The target is an RQC domain-containing protein from Methanobacteriaceae.

Target sequence: MAYWICEKCKLHIPTTSQHRINKKCKCGGQLIWHDKLPQNSEEEESYYYKEISPFMHKIIKGYESAISRIILNCVDEVYFPVSTKITMLILQGNLTPFITKYQLNELETYSMLSNFTQKQLLTILDTLITYNFLKLEHQSRYSDKPVSNLRDEGMNYVSILKLTNEGEAFLNSDENMYLGFLDKLGILKG

Starting minibinder: SRRRRLLGPAMRHIRSLIQEVNEEEDEEEREAKRDAVIEFLIEAYVFGFIDEEQLRSAISELQ

Co-folded model of the target and the binder:
């Protein structure tokens, strides 16, 4: 396994090709080809993938926080309980019969994350649940209320997303937080 | 104004990035930081966090 390694922020990009058109890291550093990981530093190797410049950390932190606030605001502005799947469809700008029926395409956050796949959105949502900004609640389909109007046929329970107190506090603050999901997604490709 | 509330923290973050670029005294380091911020601003514009006027204004403040 070979790598392009930024000399400045130490970002490691695994690759099978030594040909790269853009040899500039997002942090502004030079990407250098390595045909294998540097030798003789087992503990140091474990840290190389996490080491980025303070300035690049600041950029990522703000970007992750902006994406997260969009998602949290979507969950906050939906006026009835909806599933993870419906939440993702709103954010992607997918126009299904359900979204049309409940006018969810008129929400402020509709289509604001349309460049993300469902797999990418699930990774972000999992991160937000891990940080306790969101929680999944399982609701029984046997309630005496008309839950069947929101049902996914064939399931005994419906999982819905809810905003936690911590998520609401984050949504209403100016503080940015490093969440780590952009590394998992490769989102910074242009 | 609802859009401004949702994106206010992002705009303050952008201003902080611009300040850090402009405060960098080393010319080579300042250029590297500028390039990274411009790339981020283009991403922010593509995702709709800022509009074209905000993008142009932010780029004009970098120096």
């Amino acid at each position: 396994m070979a790598y392009w390694i930024c000399e400045k922020c130490k970002l490691h990009i695994p690759t099978t090709s030594q040909h790269r058109i853009n040899k500039k890291c997002k942090c502004g550093g030079q990407l250098i080809w390595h045909d294998k990981l540097p030798q003789n530093s087992e503990e140091e190797e474990s840290y190389y993938y996490k080491e980025i410049s303070p300035f690049m950390h600041k950029i990522i932190k703000g970007y992750e926080s902006a994406i997260s606030r969009i998602i949290l605001n979507c969950v906050d502005e939906v006026y009835f309980p909806v599933s993870t799947k419906i939440t993702m469809l709103i954010l992607q700008g997918n126009l299904t019969p359900f979204i049309t029926k409940y006018q969810l395409n008129e929400l402020e956050t509709y289509s604001m994350l349309s460049n993300f796949t469902q797999k990418q959105l699930l990774t972000i949502l999992d991160t937000l649940i891990t940080y306790n900004f969101l929680k999944l609640e399982h609701q029984s389909r046997y309630s005496d209320k008309p839950v069947s109007n929101l049902r996914d046929e064939g399931m005994n329970y419906v999982s819905i997303l809810k905003l936690t107190n911590e998520g609401e506090a984050f949504l209403n603050s100016d503080e940015n937080m490093y969440l780590g999901f952009l590394d998992k997604l490769g989102i910074l490709k242009g | 104004s609802r859009r401004r509330r949702l994106l206010g923290p992002a705009m303050r973050h952008i201003r902080s990035l611009i300040q850090e670029v402009n405060e960098e005294e080393d010319e080579e380091e300042r250029e590297a930081k500028r390039d990274a911020v411009i790339e981020f601003l283009i991403e922010a514009y593509v995702f709709g966090f800022i509009d074209e006027e905000q993008l142009r204004s932010a780029i004009s403040e970098l120096q």

All structures and effects on binding here are a prediction model's estimates, not measurements.

Carrying F40->Y and E43->R, the binder is predicted to bind more weakly than the starting design, the current parent sequence. In the parent's second helix, F40 rests against target I59 and Y63, while E43 grazes target Y63, I187 and L188. The candidate has no reliable pose. An added hydroxyl or a reversed charge may suit this largely hydrophobic patch poorly.

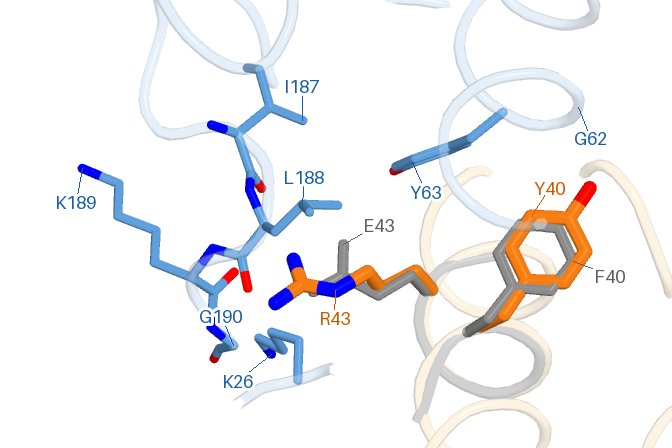
F40->Y and E43->R overlaid on the parent's pose near target Y63, I187 and L188, with old side chains gray, new ones orange and target residues blue. The close-ups each come from a single predicted structure, whose polar contacts are dashed; the text goes by what most predictions agree on, which may be fewer bonds.

R2->S seems binding-neutral in the model. R2, at the start of the binder's first helix, lies against target E108, whereas serine makes no lasting contact. That contact apparently contributes little, and the parent sequence stays.

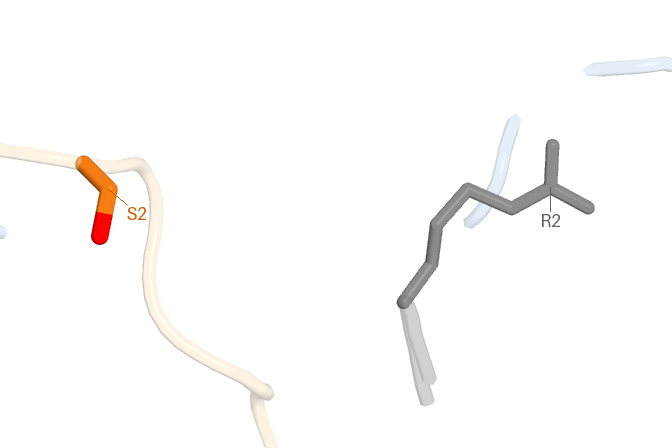
R2->S, with the old binder overlaid on the new pose and no target residue close enough to draw.

The variant with L6->M, E20->Y and F40->M is predicted to be a much weaker binder than the parent sequence. Binder L6 fits against target N73, T109 and M112, and E20 touches target F55 and forms a salt bridge with K58. Tyrosine cannot supply that charge, and flexible methionines may replace L6 and F40 poorly. With no dependable pose, the cause remains open.

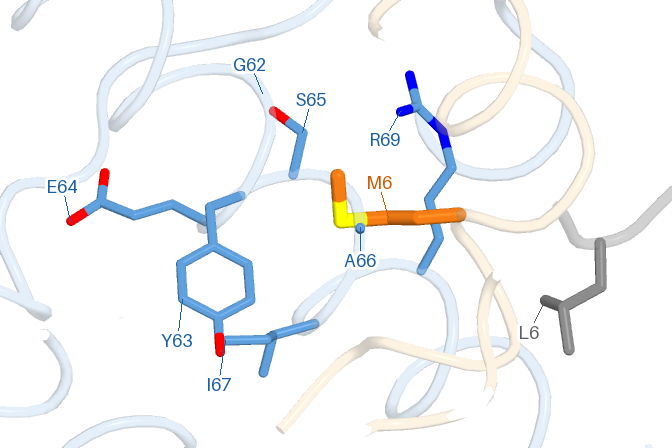
L6->M overlaid on the parent's pose, with target residues including A66, I67 and R69.

Together, L17->I, K33->M and F47->Y leave predicted binding about unchanged, and are not kept. Binder I17 retains target F55 and I59 but loses K58. M33 meets target F55 as the lysine did, suggesting that a hydrocarbon stretch is enough there. Y47 keeps target N115 and F116 and adds I187, while binder A36 gains F55.

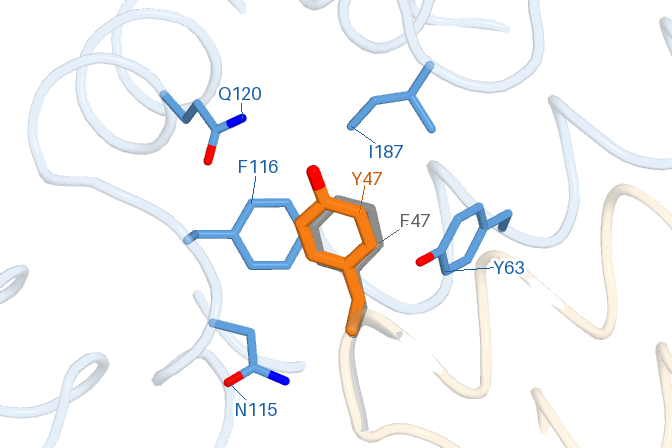
F47->Y near target N115, F116 and I187, with the old binder overlaid on the new pose.

With E20->Q, K33->M and F40->I, the binder is expected to bind much more weakly than the parent sequence, and no pose is convincing. K33->M was tolerated above, so suspicion falls on losing binder E20's salt bridge to target K58 or F40's ring against target I59 and Y63. All candidates replacing F40 have lost their pose, though each carried other substitutions.

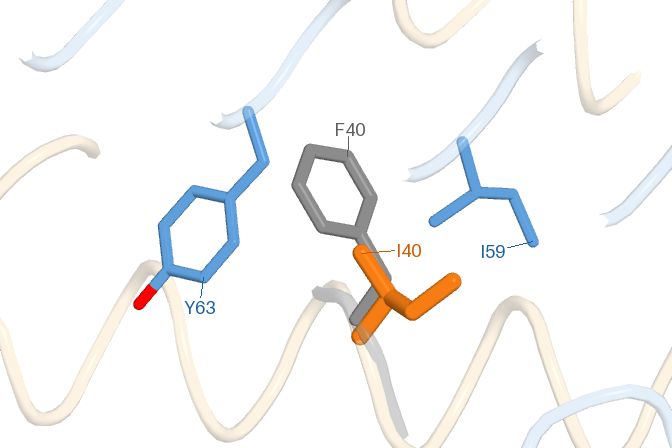
F40->I overlaid on the parent's pose beside target I59 and Y63.

The pair E20->D and F47->N seems to help predicted binding greatly, and this candidate becomes the parent sequence. Binder D20 preserves the contact with target F55 and the salt bridge to K58. N47 still touches target F116, but now hydrogen-bonds to Y63 and, through its backbone, to N115. Binder H13 shifts its hydrogen bond from the backbone of target K58 to that of I59, and binder E39 reaches target L188. A small polar residue may suit position 47 better than a ring, although neither substitution is tested alone.

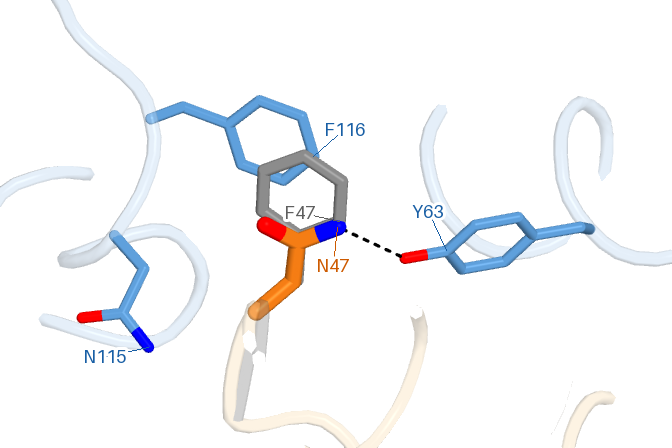
F47->N among target Y63, N115 and F116, with the old binder overlaid on the new pose.

The R12->K variant is modelled as a far weaker binder than the parent sequence. Lysine keeps the first helix's salt bridge to target D174, but binder H13 loses target I59 and binder E39 loses L188, while new contacts form with target D76, E77 and N176. Arginine's broader charged group may hold the helix in a better position, though the contacts do not fully explain so large a drop.

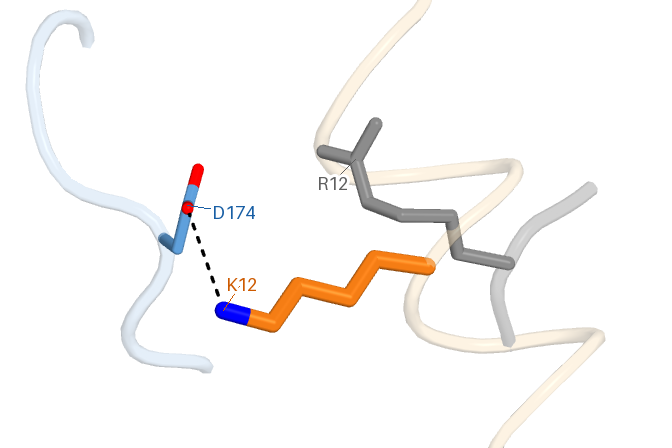
R12->K beside target D174.

R2->L weakens predicted binding to the target and is discarded. Leucine keeps target E108 and adds N73, so lost contacts at this position are not the explanation. Since serine was tolerated earlier, a hydrophobic group may simply be unwelcome in these polar surroundings.

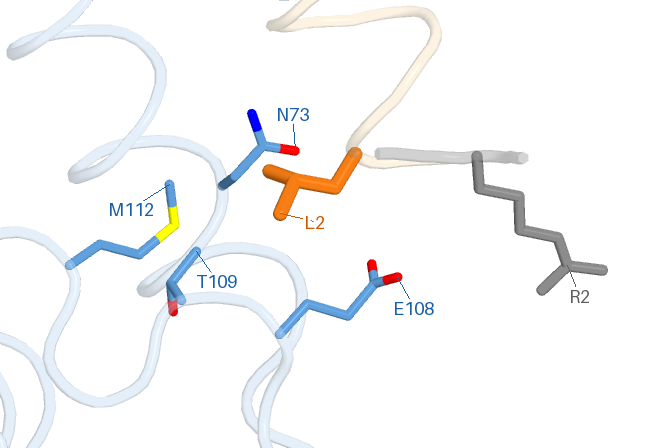
R2->L near target N73 and E108, with the old binder overlaid on the new pose.

Carrying V37->A, the binder is expected to be much weaker than the parent sequence. V37, in the second helix, presses on target F55, and with alanine the model finds no trustworthy pose. Removing two methyl groups plausibly leaves a gap in the hydrophobic cluster around that ring.

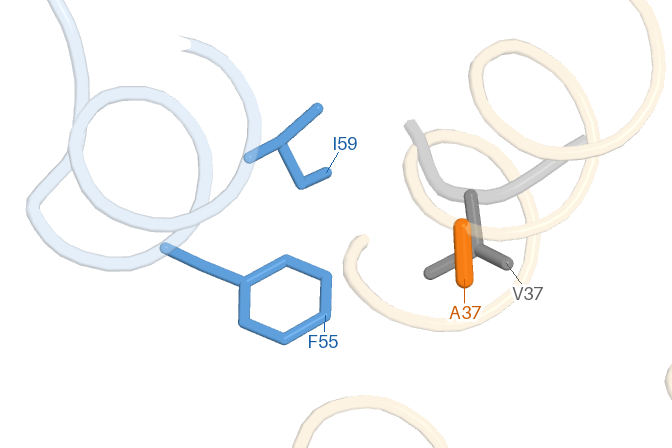
V37->A next to target F55 and I59.

The combination of R2->G, L7->T and F49->A appears to hurt predicted binding badly. Binder G2 loses target E108, and T7 only brushes target M112, as the leucine did. F49, in the loop after the binder's second helix, gives up target Y63, I67, I70 and L113, leaving alanine with a backbone hydrogen bond to N115. The pose shifts. The emptied hydrophobic pocket is the likeliest cause, though it is not isolated.

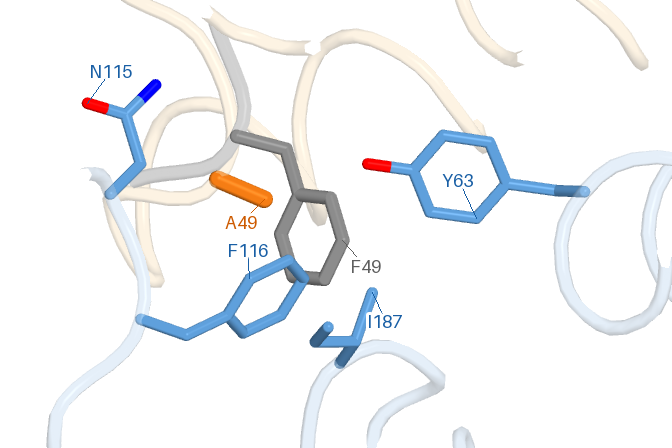
F49->A near target Y63, N115 and F116, with the old binder overlaid on the new pose.

The A10->F variant is predicted to be a much stronger binder and becomes the parent sequence. Alanine in the first helix scarcely reaches target A66, whereas phenylalanine lies against both A66 and Y63. The ring probably fills vacant space and buries more hydrophobic surface.

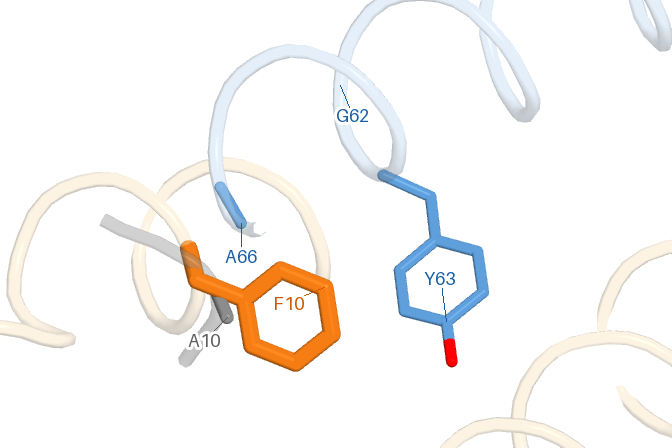
A10->F beside target G62, Y63 and A66.

R2->K, R3->K and F49->Y together sharply weaken modelled binding. The two binder lysines only skim target E108 and M112, where the arginines sat more closely. Binder Y49 keeps target Y63 and L113 but loses I67 and I70, perhaps because its hydroxyl fits poorly in a nonpolar pocket. Binder R5's salt bridge to target E108 also disappears. Either region could be responsible.

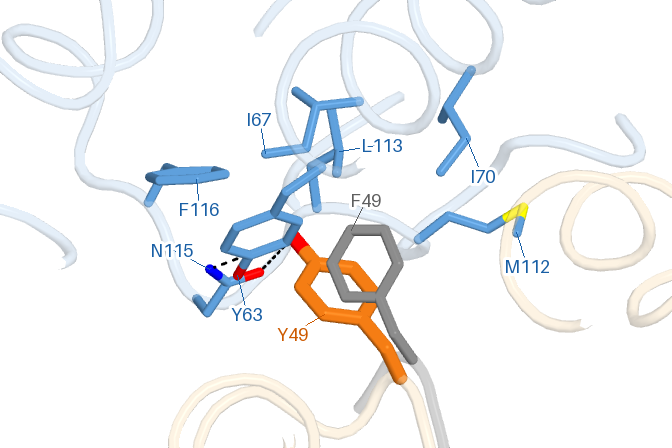
F49->Y among target Y63, I67, I70 and L113.

With P9->E, S16->E and A44->V, the binder is predicted to bind more strongly, and all three pass into the parent sequence. P9 hardly touched target D174, while E9 lies on target A66 and R69 and forms a salt bridge with R69. Removing proline may also steady the first helix. Binder V44 makes fuller contact with target Y63 than alanine did, and binder R2 gains hydrogen bonds to target N73. E16 gives up the serine's hydrogen bond to target K58, so not every substitution need be contributing.

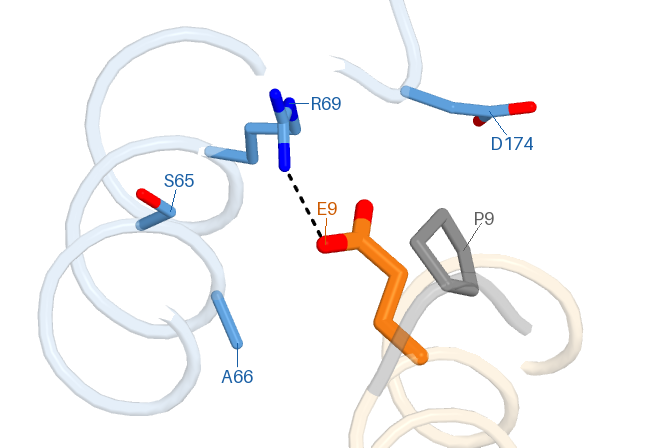
P9->E near target A66, R69 and D174.

The set S1->Q, R3->A and E39->W seems to hurt binding in the model. Binder Q1 gains a backbone hydrogen bond to target E108, and W39 extends beyond target L188 to M56 and I187. However, A3 loses the arginine's hydrogen bonds to the backbone of target E108 and Y110 and its contact with M112. Binder R2 also sheds contacts. These losses may outweigh the tryptophan's added surface.

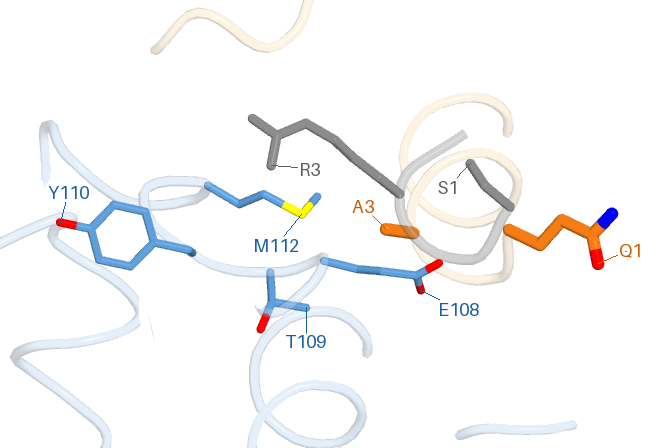
S1->Q and R3->A near target E108, Y110 and M112.

The V46->L variant is predicted to bind much like the parent sequence, which is retained. Both binder residues hydrogen-bond to target N115 through their backbone, which probably explains why the side chain matters little. Binder N47 loses its hydrogen bond to target Y63 without evident cost, so that bond may not be essential.

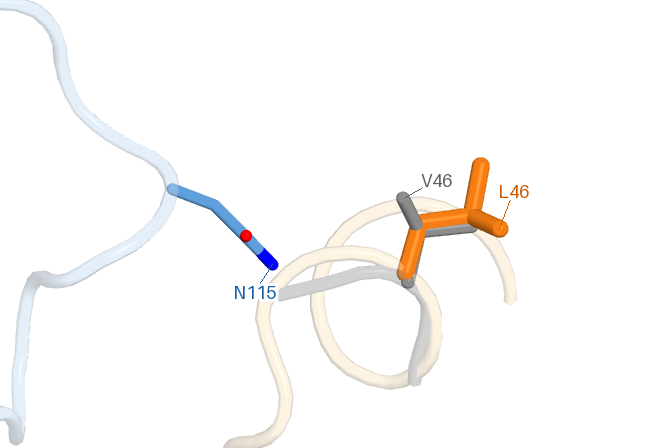
V46->L beside target N115.

R3->Q leaves expected binding essentially unchanged and is not adopted. Glutamine keeps the hydrogen bonds to target E108 and the contacts with E108 and M112, losing only the bond to Y110's backbone. A long hydrogen-bond donor appears sufficient here, even without a charge.

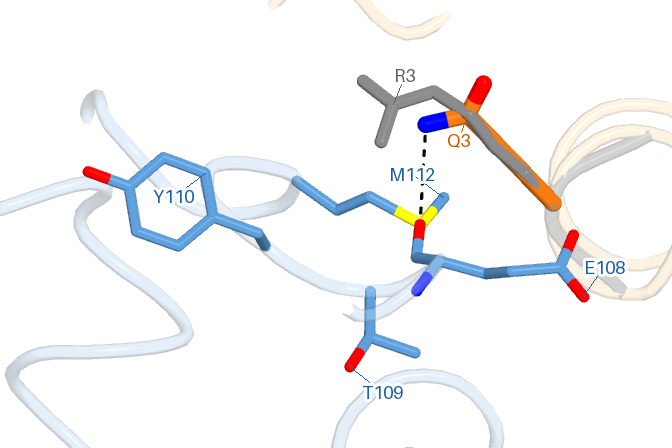
R3->Q near target E108, Y110 and M112.

Carrying E9->Y and E43->Y, the binder is predicted to be weaker than the parent sequence. Binder Y9 trades the salt bridge with target R69 for a hydrogen bond to D174. Y43 still touches target Y63, I187 and L188 but lacks the glutamate's hydrogen bond to Y63, and binder F10 loses target I70. The rings seem not to repay the lost interactions, though their separate effects are unknown.

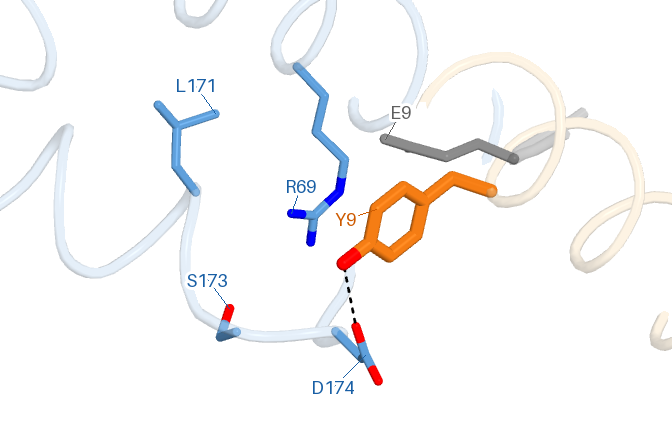
E9->Y near target R69 and D174, with the old binder overlaid on the new pose.

The best design overall carries P9->E, A10->F, S16->E, E20->D, A44->V and F47->N. It has a confidently modelled interface and is predicted to bind far better than the starting design.

Final sequence: SRRRRLLGEFMRHIRELIQDVNEEEDEEEREAKRDAVIEFLIEVYVNGFIDEEQLRSAISELQ

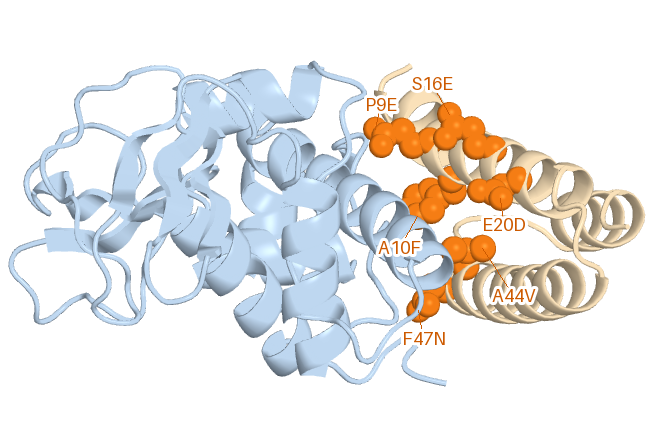
The final complex, with the target pale blue, the binder pale orange and side chains that differ from the start as orange spheres.

Against this target, the predictions favor close hydrophobic packing in two areas. Binder L17, V21 and V37 gather around target F55, while binder F10, F40, V44 and F49 surround target Y63 and reach I59, A66 and I70. Binder L6 extends this surface to target M112. Single substitutions give the clearest support to a ring at position 10 and valine over alanine at 37; the case for phenylalanine at 40 and 49 rests on combined changes.

Around that core, the model prefers acidic binder residues at 9 and 20, facing target R69 and K58, arginine at 12, and a long polar side chain at 3 near target E108. Asparagine at 47 and glutamate at 43 go with the better designs, while position 46 accepts valine or leucine. The predictions argue against shrinking core side chains, putting leucine at 2 or lysine at 12, and trading salt bridges for aromatic bulk.